Biochemist: A leucine on one helix of our target, a gammaproteobacterial IclR family transcriptional regulator, sits amid the modelled loops of a nanobody.

The target is: MSETKYLSNQICRVLRLQKVLAGHENTGLTISEIATRLDTTASQILRDLANLQNEGFAERCPWDDNRWRLGAALAQISNRVRLHLDQAQLQLQQDITNYSKVF

The starting nanobody is: EVQLQESGGGLVQAGGSLRLSCAASGRTSLINIVGWFRQAPGKEREFVAEIVSSDGSTYYADSVKGRFTISRDNAKNTVYLQMNSLKPEDTAVYYCAALVLRPTFSEYWGQGTQVTVSS

This is the structural model for those sequences.
């Protein structure tokens, strides 16, 4: 079976790691729990978390230094997208109003 | 800073046993994971085993499961690799590594210890 040469196991694992963390914001997960869910070693997960933390996509839980949760970056990205869509909708409504005017 | 010193390597007959030691010094309280890796001539360095400092969880490469056991003595800041049922393909330089997350992600390596398994 041939594998796609454009896929990186590390990139895919980092993306899946974020999905695993989702929903655990109030509890967090340990490195060992994450490693079990992704079927890999704790050292690979630690390296992934170091990269995610550097970019704001993962963070240690405030109440337990050994537990990890999603960082704010994904939510902030989503909020920015929502804001820009809202702005586009507002501009469209303004245009509709302006073009509907009669002299 | 973390310094690592491996010991316990040597020559052993196939089917025999060795115990490797990795003594850690310096800021050992910062160590998150201690692992063993090995490199045979002409091959890439490969993962063998690791232990998580916070909860003692252990992980092994498939090639060594059931034969090798990693353990830790916290009082001595030493991690052991018990290698049983050794095979000629286990011949390699064995390296201890410590992974530290704070203040920045760092990997510390020992200088290695030679393990030679004769048939």

Structural biologist: That is target L46. Nanobody numbering here is simply sequential. Every structure and binding outcome we discuss is computed, not measured.

Biochemist: Each candidate meets the best design so far, the parent, and replacements are always in the binder. I33 in CDR1 rests against target A42, S43 and L46. Is I33->F predicted to outperform the parent?

Structural biologist: No, it underperforms badly, with no reliable pose. A ring probably cannot fit so close to the helix.

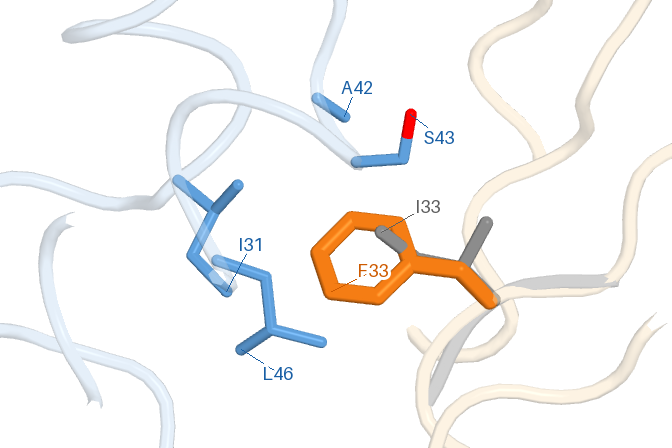
I33->F overlaid on the parent's pose near A42, S43 and L46, with the old side chain gray, the new orange and target residues blue. Only one of the repeated predictions is pictured each time, with dashes for its possible hydrogen bonds; some don't hold up in repeat predictions, and the text doesn't count them.

Biochemist: F105 in CDR3 lies on target L46, R47 and A50. Before I order F105->M, does it hurt binding?

Structural biologist: No, it's predicted to be essentially neutral. Methionine loses L46 but keeps the others, and binder L99 gains target R47. The ring seems dispensable.

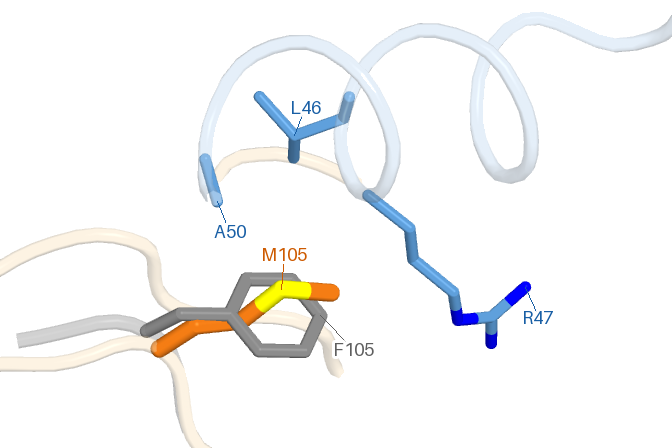
F105->M beside target L46, R47 and A50.

Biochemist: In CDR2, E50 hydrogen-bonds to target S43 and the backbone of A42 and S43, and D55 to target S32. L99 in CDR3 touches target S43 and L46. Does E50->I/D55->N/L99->E enhance binding?

Structural biologist: No, predicted binding drops sharply, leaving no trustworthy pose. Isoleucine cannot make those hydrogen bonds, and glutamate puts charge against a leucine, but the effects are inseparable.

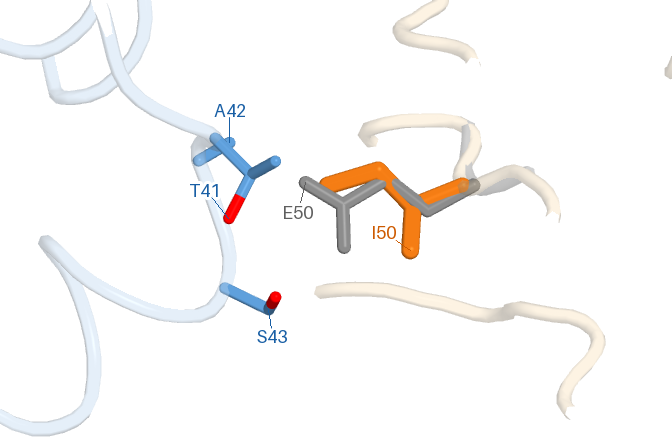
E50->I overlaid on the parent's pose near target T41, A42 and S43.

Biochemist: Rate D55->T, at that hydrogen bond to target S32.

Structural biologist: Very harmful, the prediction says, and no convincing pose emerges. Threonine's branching may suit this spot poorly.

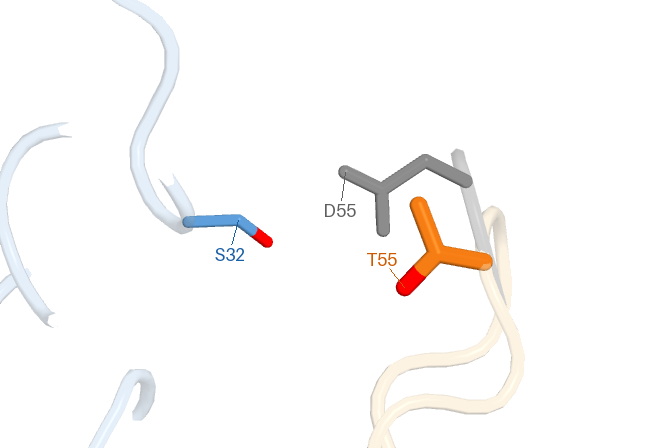
D55->T beside target S32.

Biochemist: Y59 in CDR2 covers target A35, T41 and A42. Is Y59->F a help, a hindrance or neither?

Structural biologist: A predicted help, so it becomes the parent. The ring appears to do the packing, though the unchanged contacts don't explain the gain.

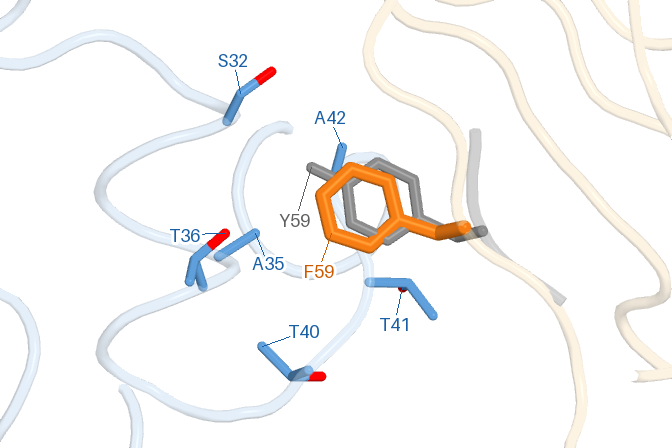
Y59->F near target A35, T41 and A42.

Biochemist: R102 in CDR3 forms a salt bridge with target D65 but presses against the like-charged target R60. What happens with R102->Y?

Structural biologist: Predicted binding stays put. Tyrosine still touches R60, while binder N32 picks up target L46 and binder F59 target S32. Losing both an attraction and a repulsion may even out.

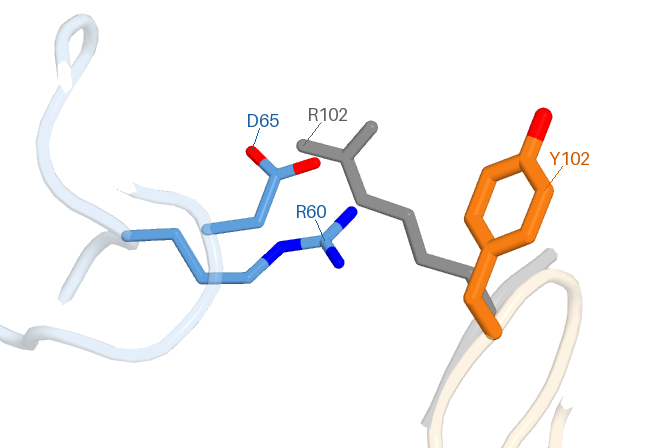
R102->Y beside target R60 and D65.

Biochemist: S57 in CDR2 also hydrogen-bonds to target S32. Does S57->T outperform the parent?

Structural biologist: No, they are predicted to perform alike. Threonine keeps the bond and adds packing on S32, apparently too little to matter. The parent stands.

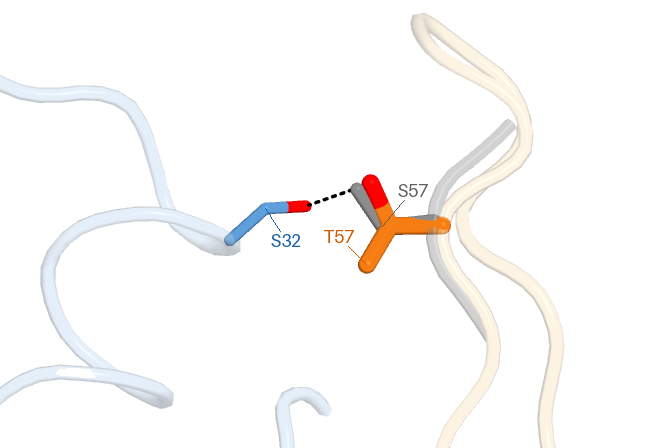
S57->T beside target S32.

Biochemist: Binder I33 and E50 hold the target around A42 and S43, and E107 in CDR3 pairs with target R47. Would I33->Y/E50->G/E107->K hurt?

Structural biologist: Yes, modelled binding suffers severely, with no dependable pose. Tyrosine may crowd the helix, glycine removes the carboxylate, and lysine would face a positive charge. Any could be responsible.

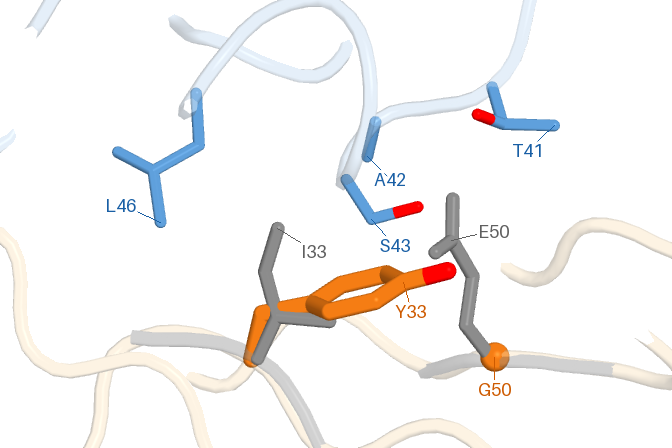
I33->Y and E50->G overlaid on the parent's pose near target A42, S43 and L46.

Biochemist: S54 in CDR2 touches target N66, D55 bonds to target S32, and L101 in CDR3 nestles among target L46, A50, R60 and W68. Does S54->R/D55->E/L101->F enhance binding?

Structural biologist: No, it reduces predicted binding. Yet arginine gains a salt bridge to target D64, and glutamate bonds to target T30 and S32. Phenylalanine leaves A50 and adds target I31, D65 and N66. The larger side chains may fit less comfortably, but the contacts identify no culprit.

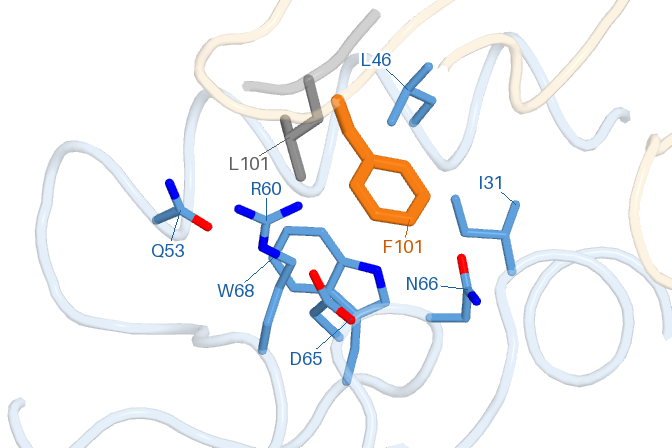
L101->F among target I31, L46, R60, D65, N66 and W68.

Biochemist: Rate F105->L, where the ring meets target L46, R47 and A50.

Structural biologist: Beneficial in the prediction, making it the new parent. Leucine keeps L46 and R47. Backbone hydrogen bonds appear from binder L101 to target R60 and binder P103 to target Q53. Binder N32 touches target L46, while binder R102 stops packing against R60. Leucine's compact shape may let CDR3 settle in a way methionine's doesn't.

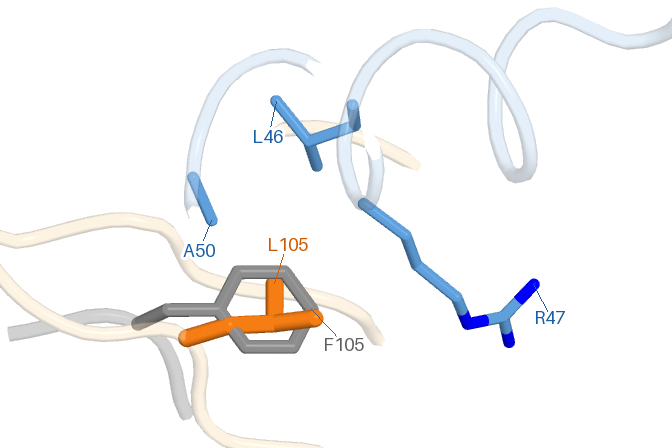
F105->L beside target L46, R47 and A50.

Biochemist: In this parent, S57 still bonds to target S32. What's your verdict on S57->T here?

Structural biologist: Neither help nor hindrance, as modelled. Again the bond survives and the added packing seems to buy little, so serine stays.

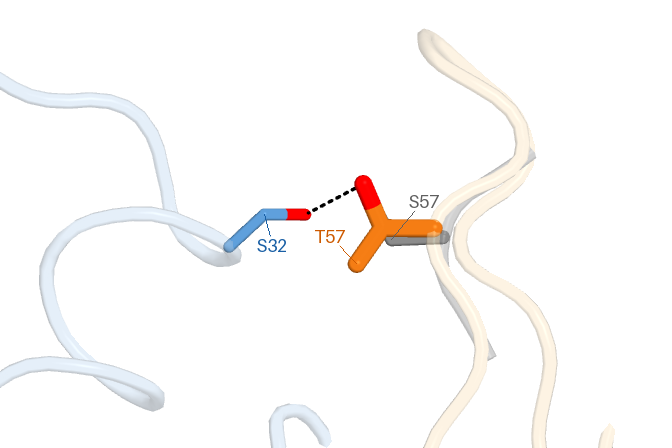
S57->T next to target S32.

Biochemist: Suppose D55->Y replaces the other partner of target S32. What happens?

Structural biologist: Predicted binding decreases steeply. Tyrosine gives up the hydrogen bond and leans on target T30, while binder F59 meets S32. The ring is probably too bulky here.

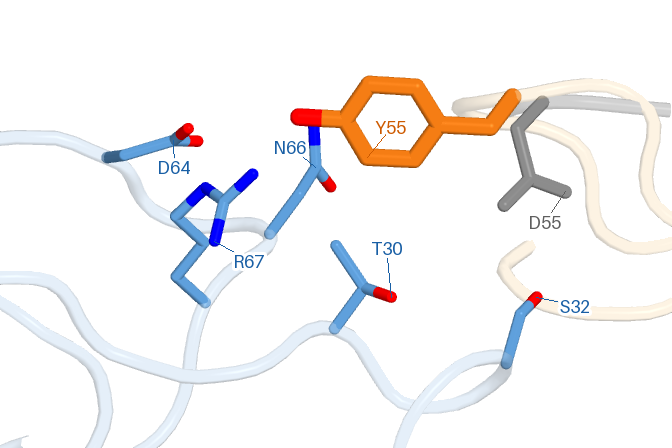
D55->Y near target T30, S32 and N66.

Biochemist: E50 bonds to target A42 and S43, and S54 grazes target N66. L101 touches target L46, A50 and W68, and its backbone bonds to R60. Does E50->Q/S54->T/L101->V outperform the parent?

Structural biologist: No, it is predicted to fall far short, without a credible pose. Glutamine loses the charge and valine shortens a hydrophobic contact, though neither is isolated.

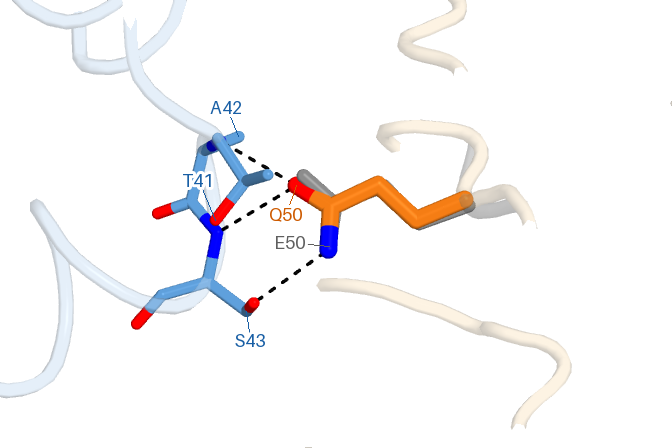
E50->Q overlaid near target T41, A42 and S43.

Biochemist: V52 in CDR2 only brushes target S32 and A42. Before I order V52->W, does it hurt?

Structural biologist: Yes, predicted binding suffers greatly, and the pose becomes uncertain. Light contact need not mean room for an indole.

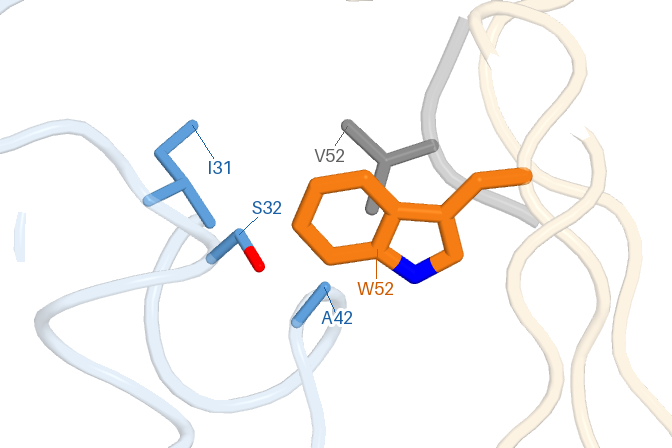
V52->W near target I31, S32 and A42.

Biochemist: S106 in CDR3 has no lasting contact with the target. Does S106->D enhance binding?

Structural biologist: No, computed binding is unaltered. Aspartate finds no partner either, presumably because it is out of reach.

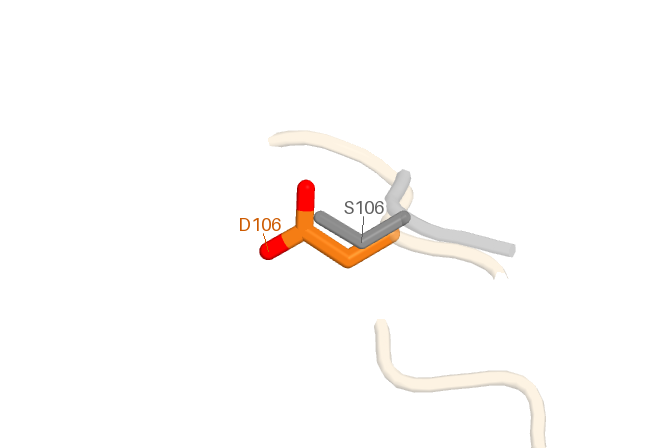
S106->D, with no target residue close enough to draw.

Biochemist: D55 and S57 bond to target S32, and the backbone of P103 in CDR3 to target Q53. Rate D55->Q/S57->T/P103->S.

Structural biologist: Neutral, by the prediction. Glutamine packs against target T30 and S32 without the bond, while threonine keeps its own. Serine hardly reaches Q53, but binder R102's backbone takes over, and binder L101 gains target L49. So the D55 bond can be spared here, suggesting that shape matters too.

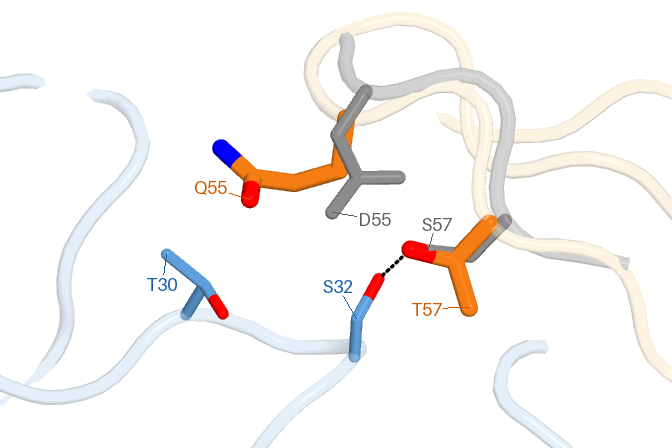
D55->Q and S57->T beside target T30 and S32.

Biochemist: What's your verdict on E50->N alone, at the hydrogen bonds to target A42 and S43?

Structural biologist: A major predicted hindrance, with no believable pose. Glutamate probably caps the exposed backbone NH groups at the start of that helix, and asparagine lacks its reach and charge.

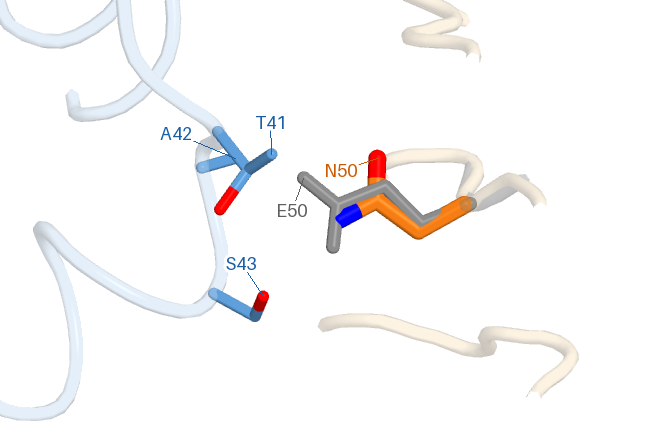
E50->N overlaid on the parent's pose near target T41, A42 and S43.

Biochemist: N32 in CDR1 touches target L46, S57 bonds to target S32, and F59 covers target A35, T41 and A42. What happens with N32->D/S57->T/F59->Y?

Structural biologist: Predicted binding increases, and we keep all three. Aspartate retains L46 and forms a salt bridge with target R60. Threonine bonds to and packs on S32, and tyrosine covers the same patch as before. Binder L101 gains target L49, binder R102 packs against R60 again, and binder E50 loses its packing on A42. The salt bridge is the likeliest cause, since S57->T alone is neutral and phenylalanine earlier beats tyrosine, but no candidate isolates it.

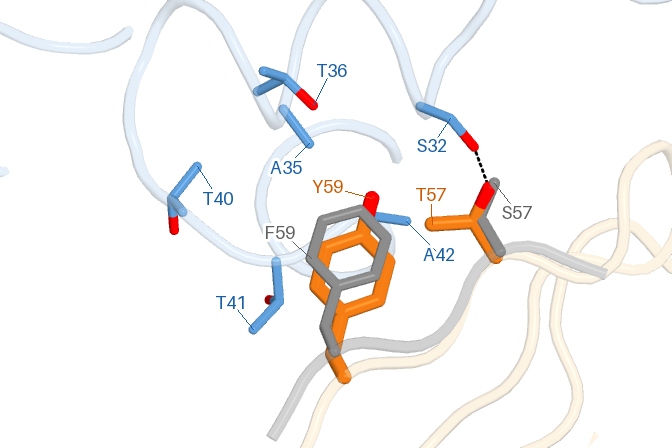
F59->Y and S57->T near target S32, A35, T41 and A42.

Biochemist: Which design is best overall?

Structural biologist: That one, carrying N32->D/S57->T/F105->L relative to the start. Its interface is confidently modelled, and it is predicted to bind far better than the starting nanobody.

Its sequence is: EVQLQESGGGLVQAGGSLRLSCAASGRTSLIDIVGWFRQAPGKEREFVAEIVSSDGTTYYADSVKGRFTISRDNAKNTVYLQMNSLKPEDTAVYYCAALVLRPTLSEYWGQGTQVTVSS

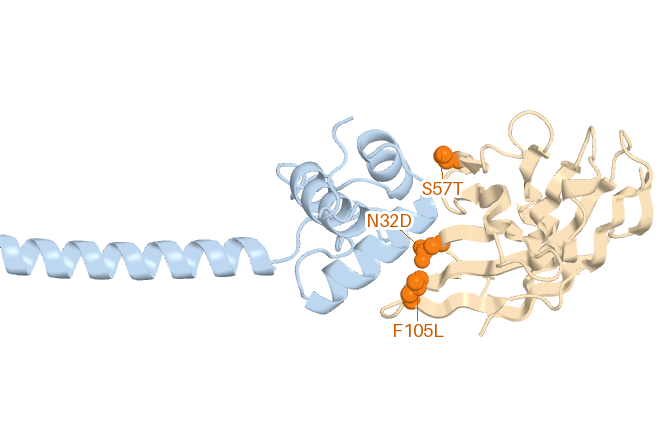
The final complex, with the target pale blue, the binder pale orange and side chains differing from the start as orange spheres.

Biochemist: So what does this target want?

Structural biologist: The predictions favor binder E50 against the backbone of target A42 and S43, and aliphatic side chains around target L46, from binder I33, L99, L101 and L105. They favor a ring at binder 59, aspartate at 55, and serine or threonine at 57 facing target S32. The best design also pairs binder D32 with target R60 and binder E107 with target R47, though neither pair is tested alone.

Binder positions 102 and 106 look tolerant. The predictions argue against replacing E50, against big rings at binder 33, 52 or 55, and against threonine at 55.